Mutating a minibinder against a LytTR family protein

The starting design was an 80-residue minibinder, modelled against a LytTR family DNA-binding domain-containing protein from Thermoanaerobacterium thermosaccharolyticum.

Target sequence: MKDCLIKRKFNDSSNIIEVRCGDDIKLINANDIYFIEANRKKTFFYTTYEDFLSNTSRSDVYKLLNKKIFFKTSRSYIVNLYKVYSIKSVNRTSLEISFRNKNKKAYLSKKLYYEFRNRLKDILNQPVEMKAN

Starting binder: EEEEMDEDEEEDLEEVARHFDRLSRDLLRAYARGEPLSPENRETLEAMAEFFRERRRRSPEAAALLAAAEYVLELYRARE

Here is the predicted structure of the unmutated complex.
């Protein structure tokens, strides 16, 4: 599994993230990210095309992401709200988030549910095909 | 292993505190309008209270937030 570095190419009109994996350079649309799983210094990206590991911290990754699209659902997860398919309670403290065409799951801490739900409601009330910036 | 709060735990507390502040304000308004506490909001508020409770001995802020969360829960219980 390759360690990759993420460099911001995300600007006012672009959702493009530059990913550098050794000598390889890829341009990834942030909208293709389903979610990011994090621990202290590393992040794992689950995307439409491939999954990869980065030596970029959760905090630094989150700074690069559009907060209208991405939500920190726990210490370990950042989730693309537009990719959420379903949510179910799995214990007293957590909800499991499922994605339509992605077999991996993310998790939402119940203490964050109110804000998460409000964000999903805002998305449902917006015009179709809202541009992600 | 250690029971001290590290920087990540302190950051999590600040984030949950901000969410609690928003939820509690909305709930107090809803309470004033006579609206019931929804099951979903009750679960969220209880999850916040438990989060604060686990940290109350290590953080005076968490102890204060726990008291505030319990106050809101009791406000609804007394009316029910």
């Amino acid at each position: 599994m390759k360690d990759c570095l993420i460099k911001r190419k995300f600007n006012d009109s672009s959702n493009i993230i530059e990913v550098r994996c050794g000598d390889d350079i890829k341009l990834i649309n942030a909208n293709d990210i389903y979610f990011i799983e994090a621990n202290r210094k590393k992040t794992f990206f689950y995307t439409t095309y491939e999954d990869f590991l980065s030596n970029t911290s959760r905090s630094d990754v989150y700074k690069l992401l559009n907060k209208k699209i991405f939500f920190k659902t726990s210490r370990s997860y950042i989730v693309n709200l537009y990719k959420v398919y379903s949510i179910k309670s799995v214990n007293r403290t957590s909800l499991e988030i499922s994605f339509r065409n992605k077999n991996k799951k993310a998790y939402l801490s119940k203490k964050l549910y109110y804000e998460f739900r409000n964000r999903l409601k805002d998305i449902l009330n917006q015009p179709v095909e809202m541009k992600a910036n | 292993e250690e029971e001290e709060m590290d920087e990540d735990e302190e950051e999590d507390l600040e984030e949950v505190a901000r969410h609690f502040d928003r939820l509690s304000r909305d709930l107090l308004r809803a309470y004033a309008r006579g609206e019931p506490l929804s099951p979903e909001n009750r679960e969220t508020l209880e999850a916040m209270a438990e989060f604060f409770r686990e940290r109350r001995r290590r953080s005076p802020e968490a102890a204060a937030l726990l008291a505030a969360a319990e106050y809101v829960l009791e406000l609804y219980r007394a009316r029910e």

Two binder helices lay against a helical stretch of the target. On helix 1, D12 and R22 formed salt bridges with target R75 and E115, V16 rested on K111, H19 on L112 and E115, and L23 and D26 on Y114, with D26 also hydrogen-bonding to it. On helix 2, E40 met target Y113 and N41 met Y114, while T44, A47, M48 and F51 gathered around K111, with A47 also reaching K110.

All structures and binding outcomes here are computed predictions, with no affinity measurements behind them. Each candidate was made from, and compared with, the best design so far, called the template. Mutations always refer to binder residues.

Candidate 1. Engineered into the starting design, F51Q loosened predicted binding. F51 on helix 2 had packed against target K111, and the mutant gave no reliable pose. The stem of a lysine is hydrocarbon, and an aromatic ring probably covered it better than a polar amide could.

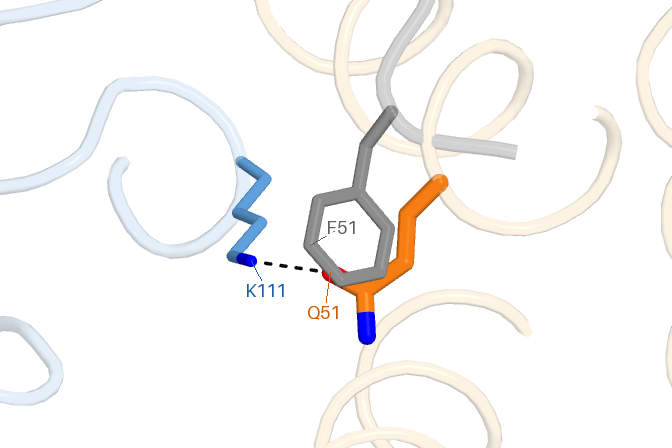
F51Q beside target K111, with the old side chain in gray, the new one in orange and the target in blue. Here and below, any dashes link polar atoms that lie close in one sampled model; some don't hold up in repeat predictions, and the text doesn't count them.

Candidate 2. Introduced into helix 1, D12E improved the computed affinity. D12 had formed a salt bridge with target R75, whereas E12 only grazed R75 and K111. Glutamate keeps the charge, reaches further and generally suits a helix better, but the contacts did not explain the gain. This became the template.

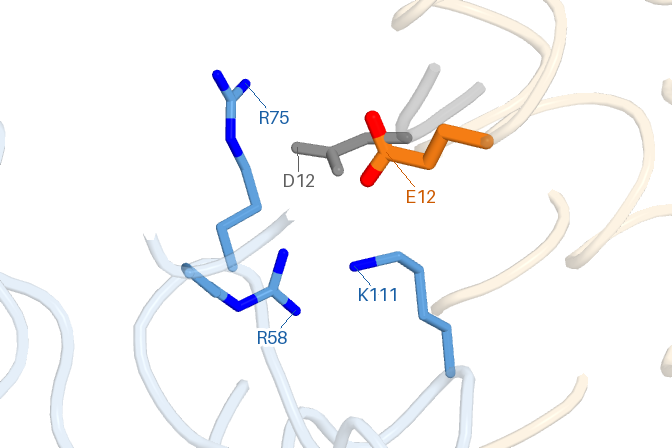
D12E with target R58, R75 and K111.

Candidate 3. With D26P, predicted binding weakened sharply. D26 on helix 1 had both packed against target Y114 and hydrogen-bonded to it, and the mutant could not be placed with confidence. Proline cannot make that side-chain bond and probably also distorted the helix.

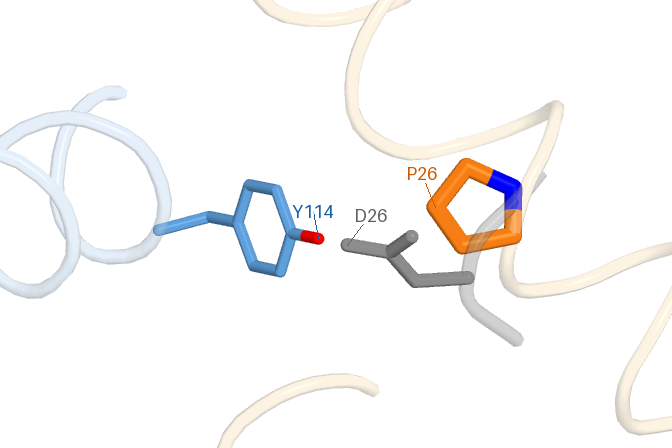
D26P beside target Y114.

Candidate 4. The H19K mutant was predicted to be strongly affinity-reducing. H19 on helix 1 had rested against target E115, and no dependable pose emerged with lysine. Although its charge complements glutamate, the long side chain may have had too little room.

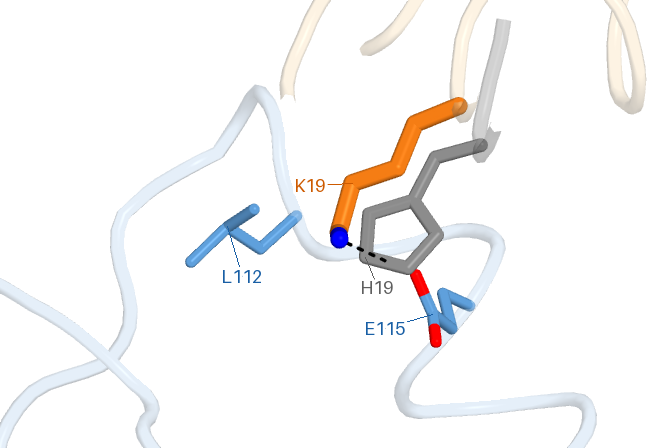
H19K with target L112 and E115.

Candidate 5. Built into the template, E15T tightened modelled binding. E15 on helix 1 had paired with target K72, while T15 made no lasting contact. Elsewhere, binder R22 gained packing against target N118. Giving up the salt bridge may have let the helix settle differently. E15T was carried forward.

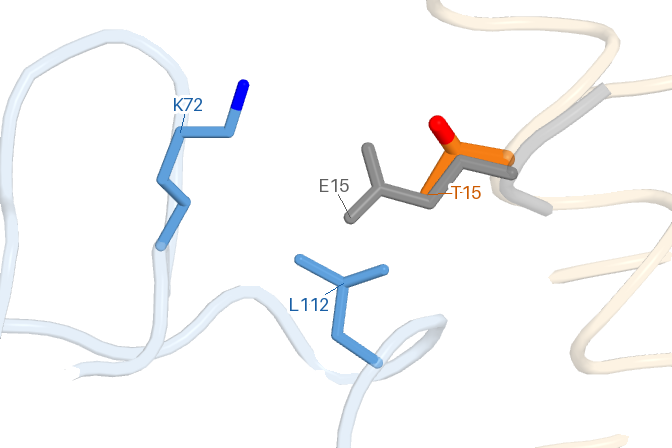
E15T with target K72 and L112.

Candidate 6. Placed in helix 2, E43A compromised the predicted affinity. E43 had formed a salt bridge with target K110, and the short, uncharged alanine made no persistent contact. This charge pair seemed to help hold the second helix in place.

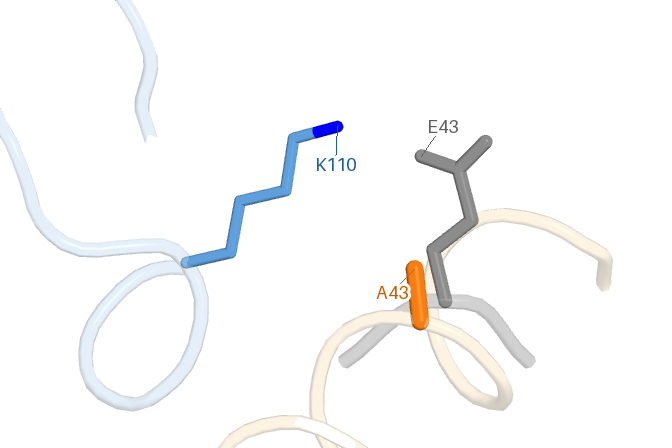
E43A beside target K110.

Candidate 7. With R22F, computed binding fell steeply. R22 on helix 1 had formed a salt bridge with target E115 and lain against N118, and the mutant yielded no trustworthy pose. A rigid, uncharged ring was probably a poor substitute for a flexible, positive side chain among these polar neighbours.

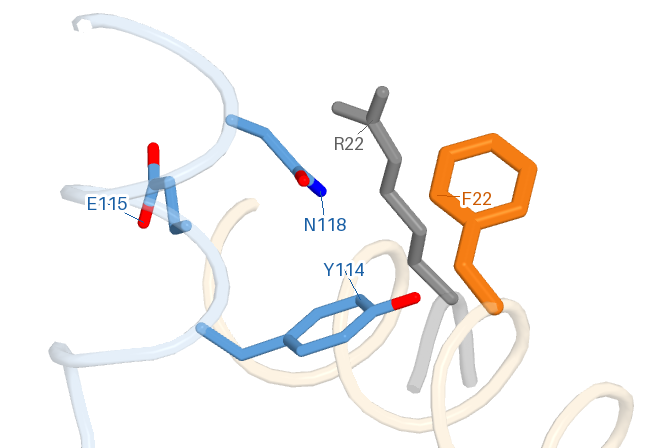
R22F with target Y114, E115 and N118.

Candidate 8. The double mutant E1Q and H19G was predicted to be strongly affinity-enhancing. Position 1, in a loop, had no stable target contact before or after. H19 had packed against target L112 and E115, whereas G19 only brushed Y114 and E115. Binder T15 now packed against target F71, L112 and E115. The salt bridges from binder E12 to R75 and from R22 to E115 were lost, as was the packing of D26 on Y114.

Removing the histidine ring may have let helix 1 sit closer, but neither mutation was tested alone, so the credit could not be assigned. Both entered the template.

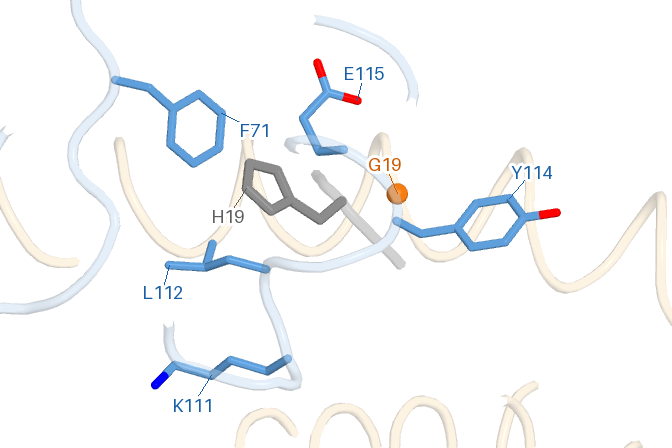
H19G with target F71, K111, L112, Y114 and E115.

Candidate 9. Engineered into the new template, R22Y loosened predicted binding. Tyrosine packed against target Y114 and N118, as arginine had. Binder R18 even gained packing on target E115, and D26 a salt bridge with R117, so the contacts did not account for the decline. Together with R22F, it suggested that arginine's flexibility or charge suited this position better than a ring.

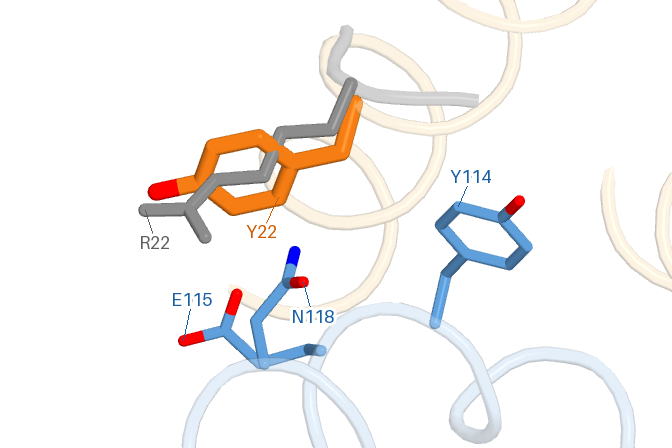
R22Y with target Y114, E115 and N118.

Candidate 10. Introduced into helix 1, E12F severely compromised the modelled affinity. In this template E12 formed a salt bridge with target K111, and the mutant had no reliable pose. A bulky, neutral ring was probably ill matched to the positive patch formed by target K111 and R75.

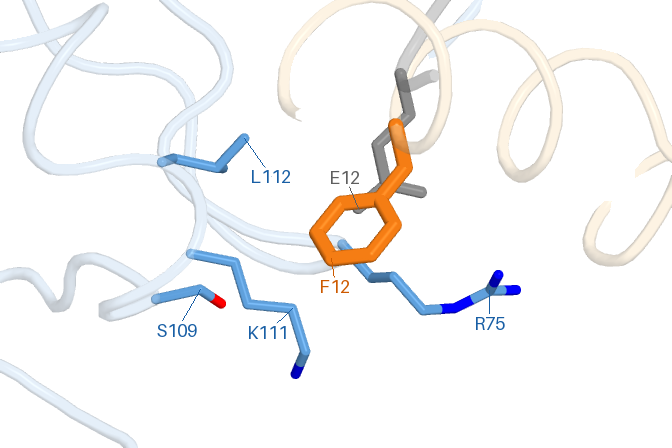
E12F with target R75, S109, K111 and L112.

Candidate 11. With M48N, predicted binding weakened. M48 on helix 2 had packed against target K111, and asparagine instead hydrogen-bonded to that residue's backbone. The new bond apparently did not repay the loss of methionine's nonpolar contact.

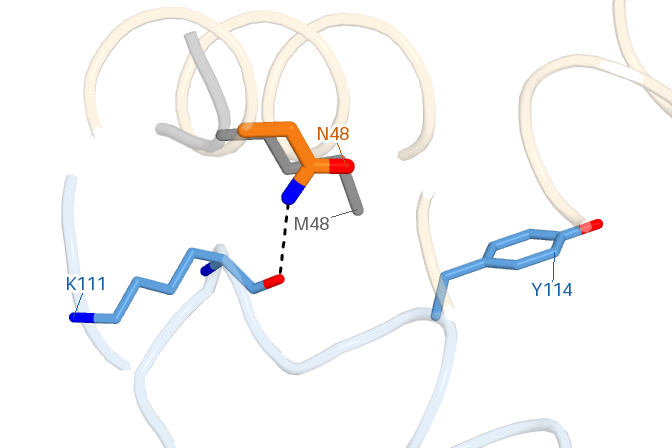
M48N with target K111 and Y114.

Candidate 12. The V16L mutant was computed to be strongly affinity-reducing. Leucine touched target K111 and L112, just as valine had. However, binder T15 lost its packing on F71 and L112, and R18 lost its salt bridge with E115. The larger side chain may have propped helix 1 away from the target.

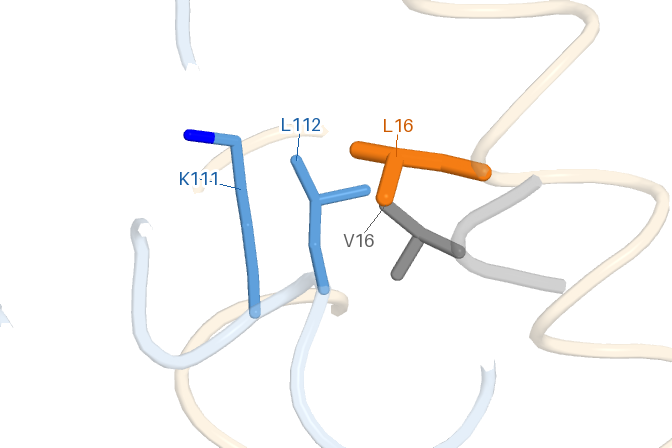
V16L with target K111 and L112.

Candidate 13. Built into the template, M48R greatly loosened predicted binding. Where methionine had rested against target K111, arginine gave no credible pose. It would have brought a long, positive side chain up to a lysine, probably adding repulsion to the loss of nonpolar packing.

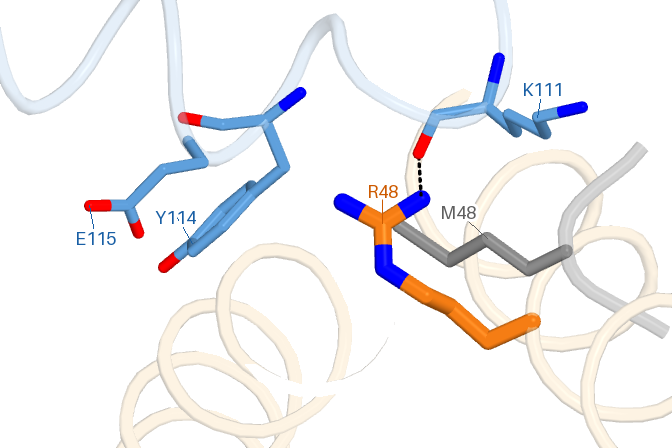
M48R with target K111, Y114 and E115.

Candidate 14. Placed in helix 2, T44V improved the predicted affinity. T44 had only skimmed target K110 and Y113, whereas V44 packed against Y113. Binder R18 also gained packing on E115, and D26 on Y114. Valine has threonine's shape with a methyl in place of the hydroxyl, which likely suited the tyrosine ring. This became the template.

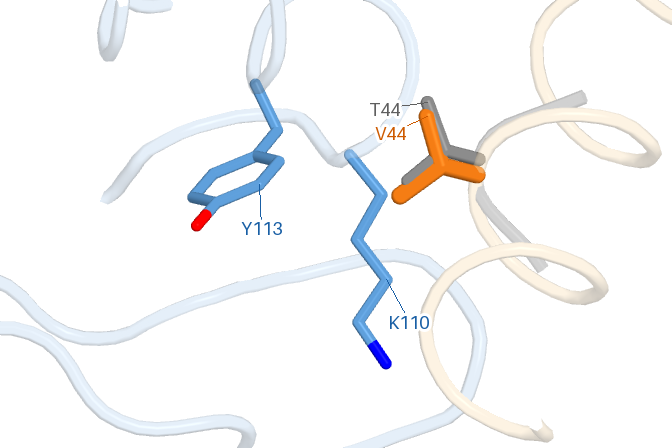
T44V with target K110 and Y113.

Candidate 15. With G19D, modelled binding weakened sharply. G19 had scarcely met target Y114 and E115, but aspartate pressed against E115, bringing two negative charges together. Binder T15 lost its packing on F71, L112 and E115, though E40 gained a salt bridge with R117. Repulsion probably contributed, but lysine had also fared badly here, which pointed to a shortage of space as well.

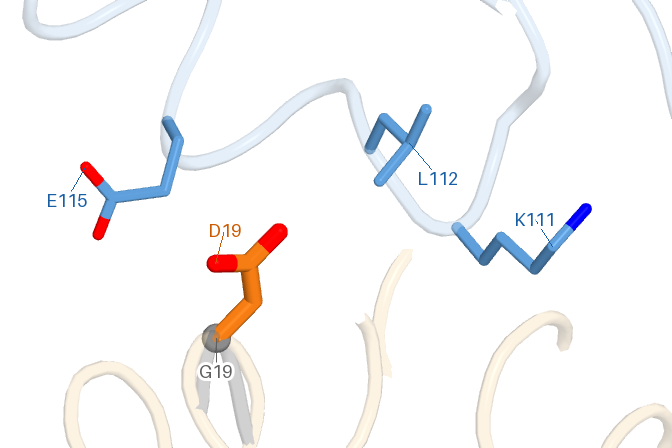
G19D with target K111, L112 and E115, the old binder laid onto the new pose.

Candidate 16. The M48W mutant was predicted to be strongly affinity-reducing. Methionine's packing against target K111 gave way to a complex that could not be modelled confidently. Tryptophan is largely nonpolar, but was probably too broad and rigid. Along with M48N and M48R, this suggested a need for a slim, hydrophobic side chain.

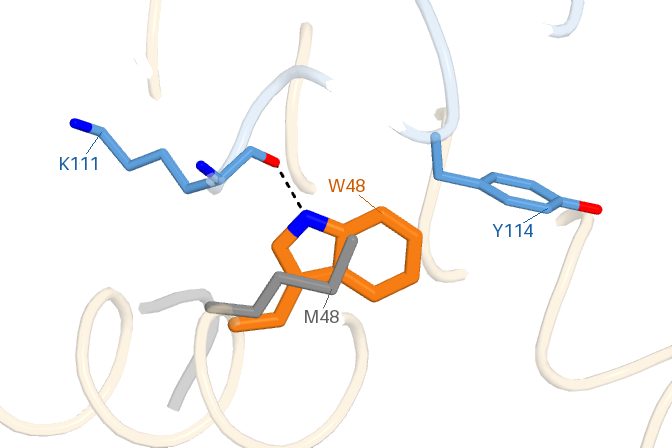
M48W with target K111 and Y114.

Candidate 17. Engineered into helix 2, P39R left predicted binding about the same. Neither proline nor arginine held a contact with the target, consistent with a position outside the interface. The mutation was not kept.

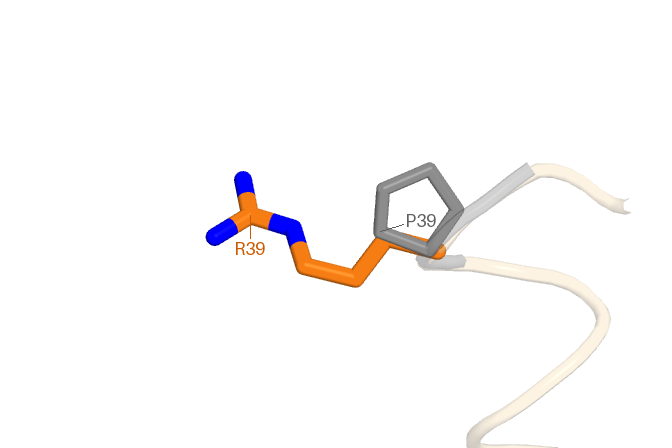
P39R, with no target residue near enough to be drawn.

The best design overall was candidate 14, carrying E1Q, D12E, E15T, H19G and T44V. It had a confidently modelled interface and was predicted to bind far better than the starting design.

Final binder: QEEEMDEDEEEELETVARGFDRLSRDLLRAYARGEPLSPENREVLEAMAEFFRERRRRSPEAAALLAAAEYVLELYRARE

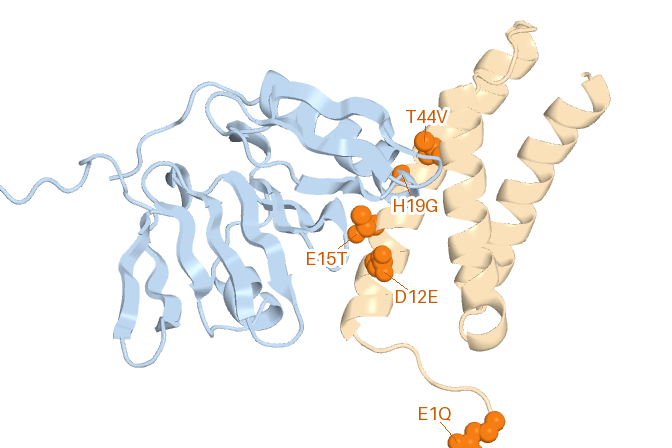
The whole final complex, with the target in pale blue, the binder in pale orange and the side chains that differ from the start as orange spheres.

Against this target, the predictions favored close, mostly nonpolar packing on the helical stretch from K110 to N118. On binder helix 1, that meant compact side chains: threonine at 15 against target F71, L112 and E115, valine at 16 against K111 and L112, and glycine at 19, although glycine arrived together with E1Q. Binder L23, never varied, lay against Y114. On helix 2, the preferred residues were valine at 44 against target Y113, and methionine at 48 and phenylalanine at 51 against K111.

Complementary charges surrounded this packing. The predictions favored binder E12 paired with target K111, E43 with K110, R22 with E115, and D26 with R117 alongside its hydrogen bond to Y114. Further salt bridges, from binder E11 to K72, R18 to E115 and E46 to R92, were present but untested.

The models disfavored extra bulk at 16, either charge at 19, aromatic rings at 12 and 22, proline at 26, loss of the acid at 43, polar replacements at 48 and 51, and an oversized ring at 48. An added hydrogen bond or salt bridge did not improve predicted binding when it came at the expense of close packing.